# Reading an antibody interface on a DUF4258 domain-containing protein

## The sequences and the site

The target, a bacterial DUF4258 domain-containing protein: MIYVWELEDALRDCEIIENYPDDPRGASCLVLGFCGPKPIHAVCAIKADPEELLLITVYDPSERPDKWTENYRKRR

The starting antibody, heavy-chain and light-chain variable domains: VH: EVQLVQSGAEVKKPGESLRISCKGSGYSFTYDYIEWVRQMPGKGLEWMGDIYLRNSGTTYSPSFQGHVTISADKSISTAYLQWSSLKASDTAMYYCARLSVMTGRKFDYWGQGTLVTVSS VL: DIVMTQTPLSLPVTPGEPASISCKSSQSLYDEVVDDNLVTWYLQKPGQSPQLLIYWASKRASGVPDRFSGSGSGTDFTLKISRVEAEDVGVYYCQNALITPLTFGQGTKLEIK

Folding the sequences together gives this model.
Amino acid sequence: MIYVWELEDALRDCEIIENYPDDPRGASCLVLGFCGPKPIHAVCAIKADPEELLLITVYDPSERPDKWTENYRKRR
Amino acid sequence: EVQLVQSGAEVKKPGESLRISCKGSGYSFTYDYIEWVRQMPGKGLEWMGDIYLRNSGTTYSPSFQGHVTISADKSISTAYLQWSSLKASDTAMYYCARLSVMTGRKFDYWGQGTLVTVSS
Amino acid sequence: DIVMTQTPLSLPVTPGEPASISCKSSQSLYDEVVDDNLVTWYLQKPGQSPQLLIYWASKRASGVPDRFSGSGSGTDFTLKISRVEAEDVGVYYCQNALITPLTFGQGTKLEIK
Repeated sequence: MIYVWELEDALRDCEIIENYPDDPRGASCLVLGFCGPKPIHAVCAIKADPEELLLITVYDPSERPDKWTENYRKRR
Repeated sequence: EVQLVQSGAEVKKPGESLRISCKGSGYSFTYDYIEWVRQMPGKGLEWMGDIYLRNSGTTYSPSFQGHVTISADKSISTAYLQWSSLKASDTAMYYCARLSVMTGRKFDYWGQGTLVTVSS
Repeated sequence: DIVMTQTPLSLPVTPGEPASISCKSSQSLYDEVVDDNLVTWYLQKPGQSPQLLIYWASKRASGVPDRFSGSGSGTDFTLKISRVEAEDVGVYYCQNALITPLTFGQGTKLEIK
């Protein structure tokens, strides 16, 4: 479960870890941020107004340790 | 608890306008889409389109583009589905549903439906 | 537009027996970003709004019994009920959750025979 305040906290100082310029849903990127120790991944539209946050999918990568390295930046 | 409450059943004549509503409560809808789904009598579910409540951005199924208007008033967490001129073929049950990017992009909460009957 | 094709369209089942519903998409529903298939299954019981059963091809929604399972990848997906109960009657829909339009399959009517 990810609450809105956790997401917004994580996005204040987040890092782009992957880019998907050919995403059929529109050009997108994957960002990593943290709310305390909790990692949060967000899939975001790149072409959105920089001041308008357009989210496609949000999830906690620590719930999928078979798919993500321990620092949540690289796929296994 | 999250609820989507739709406006009541409508009996209309061809050519009349109509706006039906879907009000969300019990949750923050900040990053939510409200989805509209038609079900004609005895038929399956048809995705009509959605609206992103944060910016009122809409997406329409090609089958419904130009035939309906989707809008919202985010100050009251309410989405609308509107026809400028109803046809008998618009007779159907209309559902709204929530799609949340936070919970895996699924229609996890559905309204109770609004039955629209268009007959002469 | 992604076309979702369900088979069978009608599924009479004896209580206690298994049921299986196929859903095929015209394009892959694999999302490489989340590394999963964005397919959702719903049940619409008679006279009710649809209710969520399965999302991301195989994840059960909260409160959904263990007898429901989803599987598949790419373009081929399956919903299974290990032991059908009378309360399972209704119409089952798969849905493309990857890209708009978020199209549904035609529905599979499950009935007790």

Residues are numbered sequentially along each chain shown. No measurement supports anything said here about structure or binding: every pose and every outcome is computed, and whether any of these antibodies really binds is unknown.

The site combines an oily center with a charged edge. In the starting model, the heavy chain covers the target's helix residues V4, L7 and E8 and the strand running from E52 to V58. Heavy-chain Y31 sits against V4, L7, E8 and L55 and hydrogen-bonds to E8, while the third heavy-chain loop, H3, lies along L55, I56 and V58. The light chain reaches Y20, L30, V43, T57 and Y59, mostly through its first loop, L1. Around it lie the target's positive residues R25, R64, K67 and R75, and three light-chain acids answer them: D31 pairs with R25, D35 with K67 and D36 with R64.

Each variant below is compared with the baseline, meaning the best design so far.

## The L1 and H3 loops

What happens when light-chain L38, which only grazes the target's R25, becomes phenylalanine (L38F)? The variant is predicted to bind about as well as the baseline, which stays unchanged. F38 still makes only slight contact, now with R25 and T57, and light-chain V34 loses its contact with Y59. One oily side chain replaces another at the margin, which probably explains why so little changes.

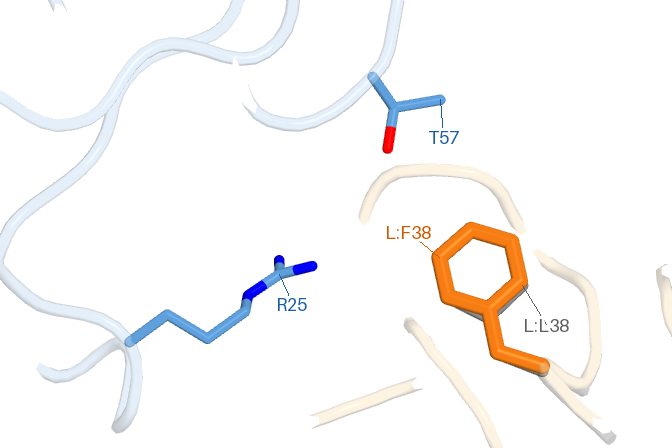
Light-chain L38F, with the old side chain in gray, the new one in orange and target residues R25 and T57 in blue. Only one of the repeated predictions is pictured each time, with dashes for its possible hydrogen bonds; some don't hold up in repeat predictions, and the text doesn't count them.

Does a touch of polarity matter in H3? Heavy-chain V101 rests on the target's L55 and I56, and its backbone hydrogen-bonds with the backbone of V58. The mutation is V101T. No clear difference from the baseline is predicted, so valine stays. T101 keeps all of these contacts, and threonine is close to valine in size, a likely reason for the tie.

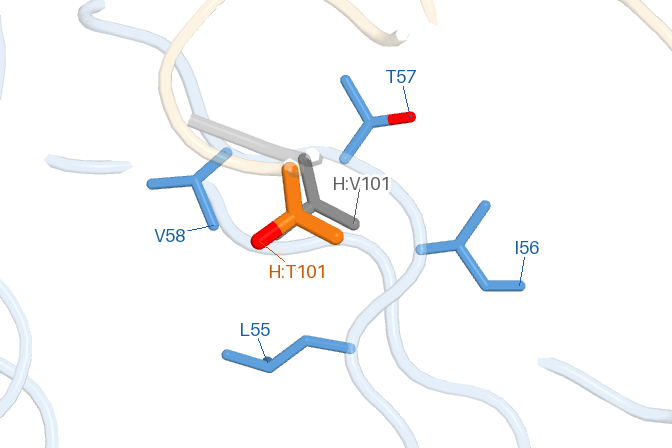
Heavy-chain V101T beside target residues L55, I56, T57 and V58.

What if two side chains change at once, heavy-chain M102L and light-chain D36E? M102 touches the target's I2, V4, L7 and V58, and D36 forms a salt bridge with R64. This variant is predicted to bind more tightly, and both mutations enter the baseline. L102 touches fewer residues, only L7 and V58, while E36 keeps the salt bridge and also lies against R64. The longer acid may suit R64 better, but the pair is not separated, so neither mutation can claim the gain.

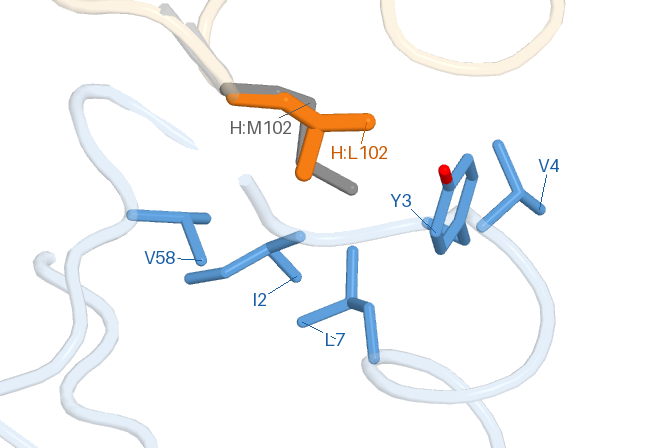
Heavy-chain M102L beside target residues I2, Y3, V4, L7 and V58.

How does the interface respond to heavy-chain R105Y together with light-chain V34Q? R105 rests on the target's I56 and hydrogen-bonds to its backbone; V34 sits against T57 and Y59. The pair is expected to hurt, and the baseline stands. Y105 hydrogen-bonds to R25 and touches I56 and T57, whereas Q34 keeps Y59 but loses T57. Elsewhere, light-chain E32 lets go of Y20 and V33 of L30. Q34 brings a polar group to an oily position, a plausible cost, though the share of each mutation is unknown.

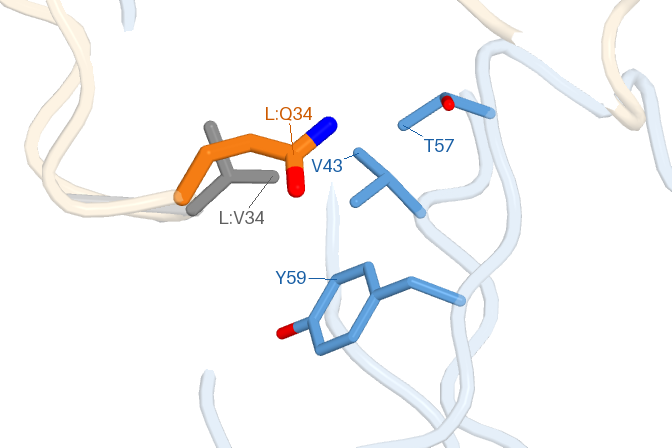
Light-chain V34Q beside target residues V43, T57 and Y59.

And if heavy-chain R105, with those same contacts to I56, becomes glutamate on its own (R105E)? The variant is predicted to bind much more weakly, and arginine stays. The model offers no dependable placement for this antibody on the target, so there are no new contacts to interpret. The mutation reverses the side chain's charge, a drastic change, but how that does its damage cannot be read from the model.

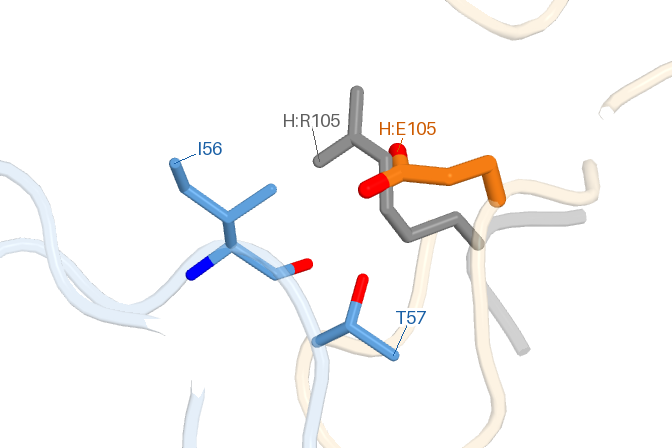
Heavy-chain R105E, the variant laid onto the earlier design's pose, with target residues I56 and T57.

Can smaller side chains do the work of larger ones? Heavy-chain Y33V replaces a tyrosine that brushes the target's L54 and L55, and heavy-chain L102A trims the leucine resting on L7 and V58. Together they are predicted to bind more weakly, so the baseline is kept. V33 has no lasting contact, and A102 only skims I2 and V58. Heavy-chain Y52 gains a hydrogen bond to the backbone of L55, but R105 loses its own to the backbone of I56. Lost oily surface is a reasonable explanation, shared between two mutations that are not tested apart.

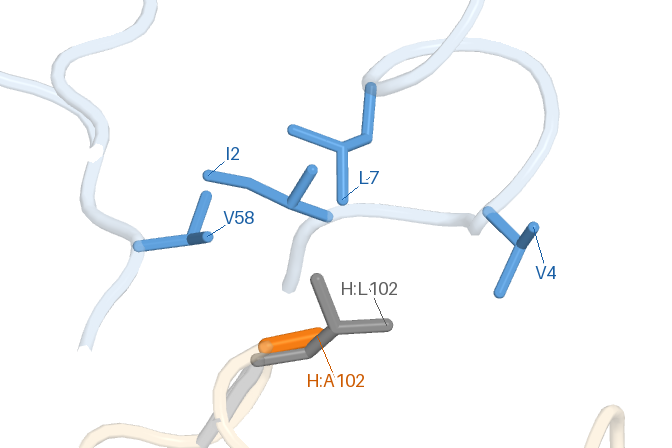
Heavy-chain L102A beside target residues I2, V4, L7 and V58.

Would an acid serve in the middle of L1, with so many positive target residues nearby? Light-chain V33 nestles against the target's Y20, L30 and V43, and its backbone hydrogen-bonds to R75. The mutation is V33D. It is expected to hurt, and valine remains. D33 touches only V43 and loses the bond to R75. Light-chain D35 gains a salt bridge with R64, yet contacts with Y20 and T57 disappear elsewhere. A charged side chain probably sits poorly where the target offers mainly oily and aromatic surface.

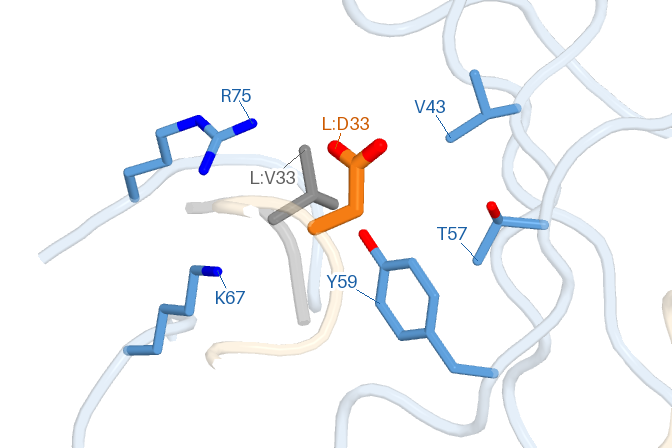
Light-chain V33D, the old binder laid onto the new pose, with target residues V43, T57, Y59, K67 and R75.

## The L3 loop

What do light-chain L98Y and I99V do together? L98 just reaches the target's R25, while I99 sits against P24 and R25. The variant is predicted to bind more tightly, and both mutations join the baseline. Y98 now lies against P24 and R25, and V99 keeps both of its contacts. An aromatic ring suits a proline and an arginine well, so Y98 may be the main contributor, but the two mutations are never separated.

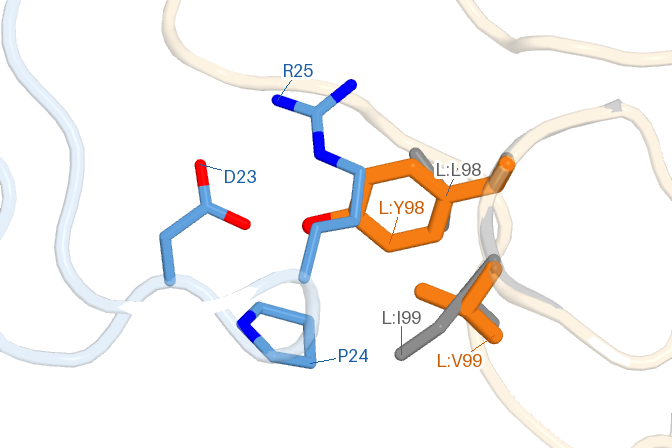
Light-chain L98Y and I99V beside target residues D23, P24 and R25.

## The middle of L1 and the H1 edge

Is a large aromatic side chain welcome at light-chain position 33? V33Y replaces the valine that touches the target's Y20, L30 and V43, and it arrives with heavy-chain S28V, where the serine only skims V4. The pair is predicted to bind more weakly, and neither mutation is carried forward. Y33 actually gains contacts, with C29 and a hydrogen bond to S28, but its backbone bond to R75 gives way to bonds with Y59 and K67. Nearby, light-chain V34 loses T57. V28 makes no steady contact. Tyrosine's bulk may disturb its neighbors, although S28V could also contribute.

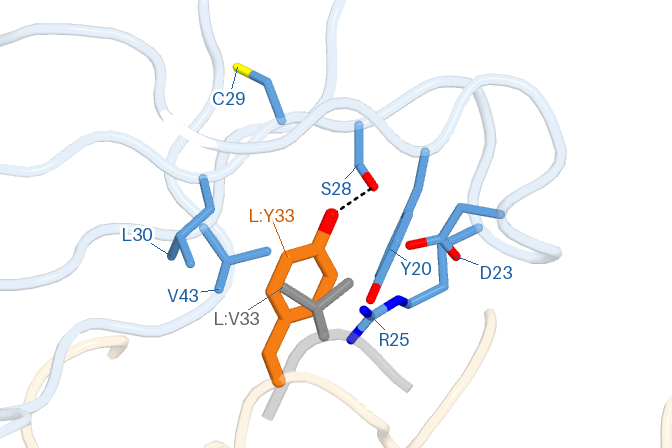
Light-chain V33Y beside target residues Y20, D23, R25, S28, C29, L30 and V43.

What does a smaller step do at the same place? Light-chain V33I starts from the same valine, touching the target's Y20, L30 and V43, with its backbone bonded to R75. It is predicted to bind more tightly, and I33 becomes part of the baseline. Every one of those contacts is kept. Isoleucine is slightly larger than valine and just as oily, so it probably fills the same space a little better.

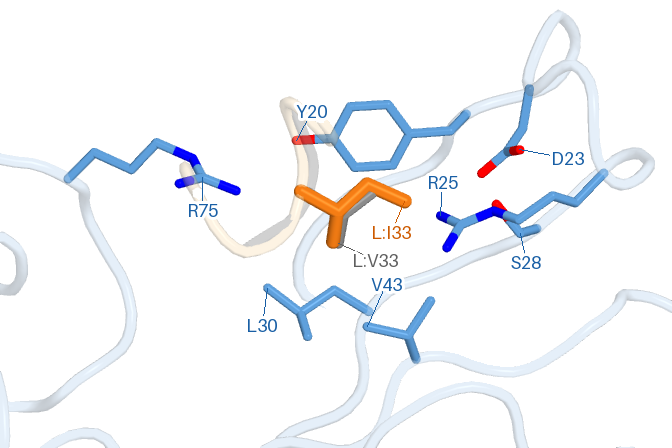
Light-chain V33I beside target residues Y20, D23, R25, S28, L30, V43 and R75.

How do two mutations at the margins fare, heavy-chain S28T and light-chain L38Y? S28 skims the target's V4, and L38 skims R25. Together they are expected to hurt, and the baseline keeps both original residues. T28 makes no steady contact and Y38 only grazes T57. Light-chain E36 gains contact with R64, but V34 loses T57. That loss is the clearest clue, and the contacts do not show which mutation causes it.

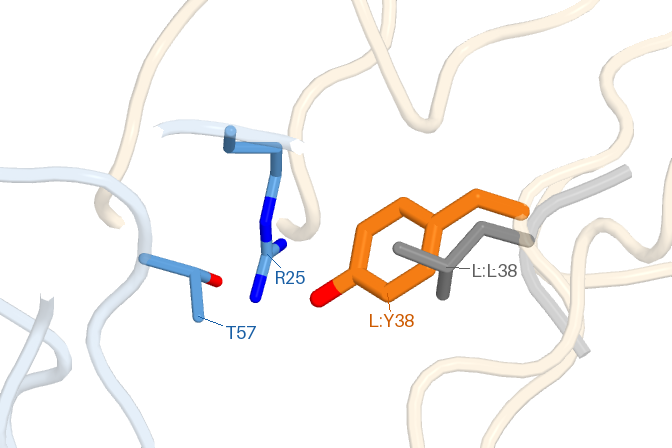
Light-chain L38Y beside target residues R25 and T57.

## The H2 loop

Can a side chain be useful where there was none? Heavy-chain G57 has no steady contact with the target, and the mutation is G57S. The variant is predicted to bind more tightly, and S57 enters the baseline. S57 hydrogen-bonds to the target's K47 and E52 and rests on E52. Its neighbors join in: N55 bonds to the backbone of L53, and both T58 and T59 bond to K47. Heavy-chain L102 does lose L7, and the light-chain V34 backbone loses R64. A small polar side chain facing two charged residues is a likely source of the gain.

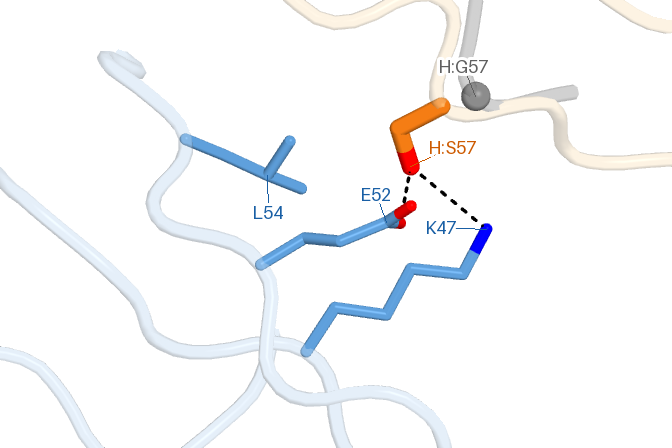
Heavy-chain G57S beside target residues K47, E52 and L54.

## The L1 and H3 loops again

How does L1 take two prolines, light-chain E32P and V34P? E32 rests on the target's Y20, and V34 on T57 and Y59. The double variant is predicted to bind more weakly, and neither proline is kept. P32 merely skims R75, and P34 skims R64 and K67, so the original contacts are gone. Proline is rigid and may force the loop into another shape, but this pair alone cannot say which position matters.

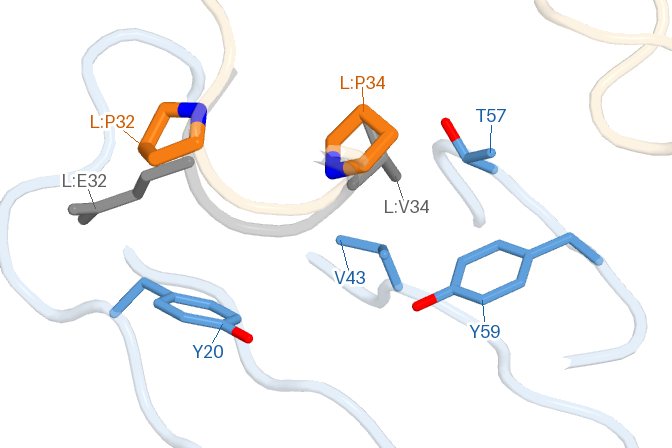
Light-chain E32P and V34P beside target residues Y20, V43, T57 and Y59.

Does the largest side chain improve on leucine in H3? Heavy-chain L102W replaces a leucine touching the target's I2 and V58, alongside light-chain W56H, whose tryptophan sits against T57. Together they are expected to hurt, and the baseline holds. W102 spreads over I2, V4, L7 and V58, while H56 has no steady contact. Heavy-chain R105 also comes close to the target's R25, a meeting of like charges that may be part of the cost. The two mutations remain unseparated.

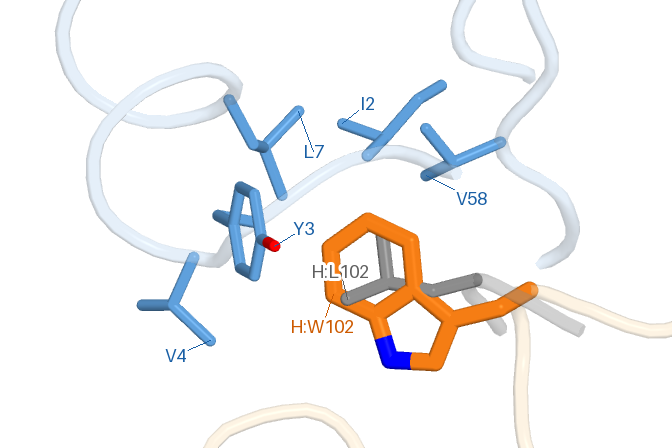
Heavy-chain L102W beside target residues I2, Y3, V4, L7 and V58.

What does light-chain V34P do alone, with E32 left in place? As before, V34 starts against the target's T57 and Y59. The single mutation is predicted to bind more weakly, so valine stays. P34 again only skims R64 and K67. Light-chain E32 loses Y20, while I33 loses L30 and its backbone bond to R75. One rigid proline probably disturbs its neighbors too. V34P is therefore enough to weaken predicted binding; what E32P adds is still unknown.

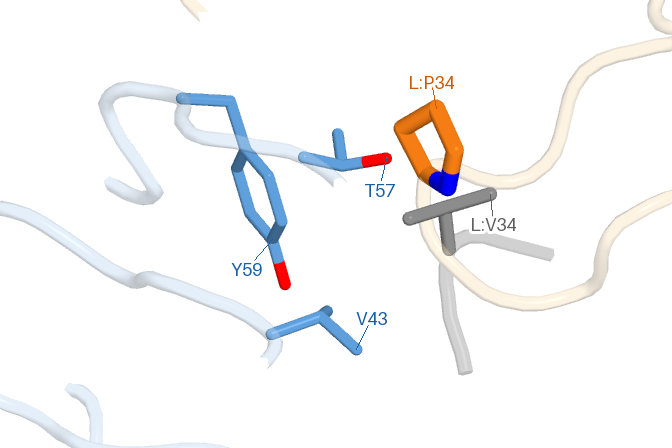
Light-chain V34P beside target residues V43, T57 and Y59.

Finally, what does a new charge do away from the contact surface? Heavy-chain T103 has no steady contact with the target, and the mutation is T103D. Predicted binding is essentially level with the baseline, and threonine is retained. D103 touches nothing either. Small contacts appear elsewhere in H3, with T57 and L7, but bring no clear benefit. A residue this far from the target probably has little direct influence.

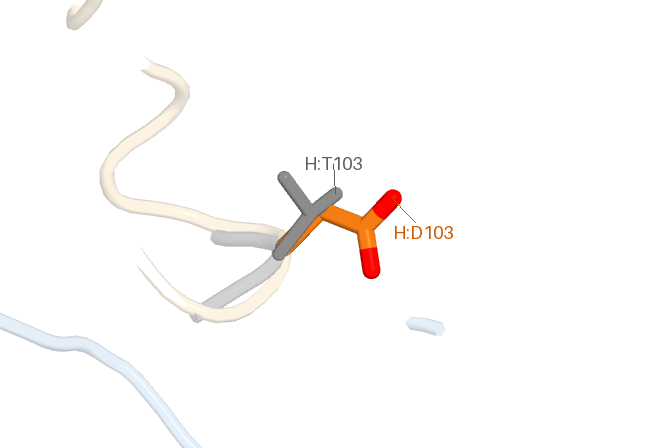
Heavy-chain T103D, with no target residue close enough to be drawn.

## The finished interface

The best design carries heavy-chain G57S and M102L and light-chain V33I, D36E, L98Y and I99V. It is predicted to bind much more tightly than the starting antibody.

The final antibody, heavy-chain and light-chain variable domains: VH: EVQLVQSGAEVKKPGESLRISCKGSGYSFTYDYIEWVRQMPGKGLEWMGDIYLRNSSTTYSPSFQGHVTISADKSISTAYLQWSSLKASDTAMYYCARLSVLTGRKFDYWGQGTLVTVSS VL: DIVMTQTPLSLPVTPGEPASISCKSSQSLYDEIVDENLVTWYLQKPGQSPQLLIYWASKRASGVPDRFSGSGSGTDFTLKISRVEAEDVGVYYCQNAYVTPLTFGQGTKLEIK

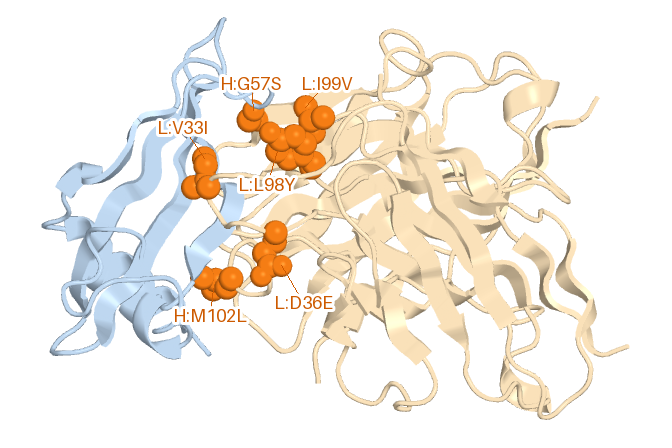
The whole final complex, target in pale blue and binder in pale orange, with side chains that differ from the start shown as orange spheres.

## What this target wants from a binder

At the center, the predictions favor oily side chains of moderate size. Light-chain position 33, facing the target's Y20, L30 and V43, favors isoleucine over valine; aspartate does worse, as does tyrosine, though tyrosine is tested only with a second mutation. Next to it, position 34 favors valine against T57 and Y59. Proline there is harmful by itself, and glutamine is doubtful because it comes with another change.

In H3, leucine at position 102 is favored, but methionine, alanine and tryptophan are each compared with it only in paired variants. Arginine at 105 is the firmer lesson: glutamate alone is strongly disfavored. Position 101 accepts valine or threonine equally.

Around the edge, the target's positive residues favor acids: light-chain D31, D35 and E36 pair with R25, K67 and R64 in the final model. In H2, a small polar serine at 57 is favored for reaching K47 and E52. In L3, tyrosine at 98 with valine at 99 is favored against P24 and R25, as a pair.

More contacts do not guarantee tighter predicted binding, as the variants with Y33 and W102 show. The predictions favor keeping the oily center oily, matching charge at the edge, and avoiding proline at light-chain 34.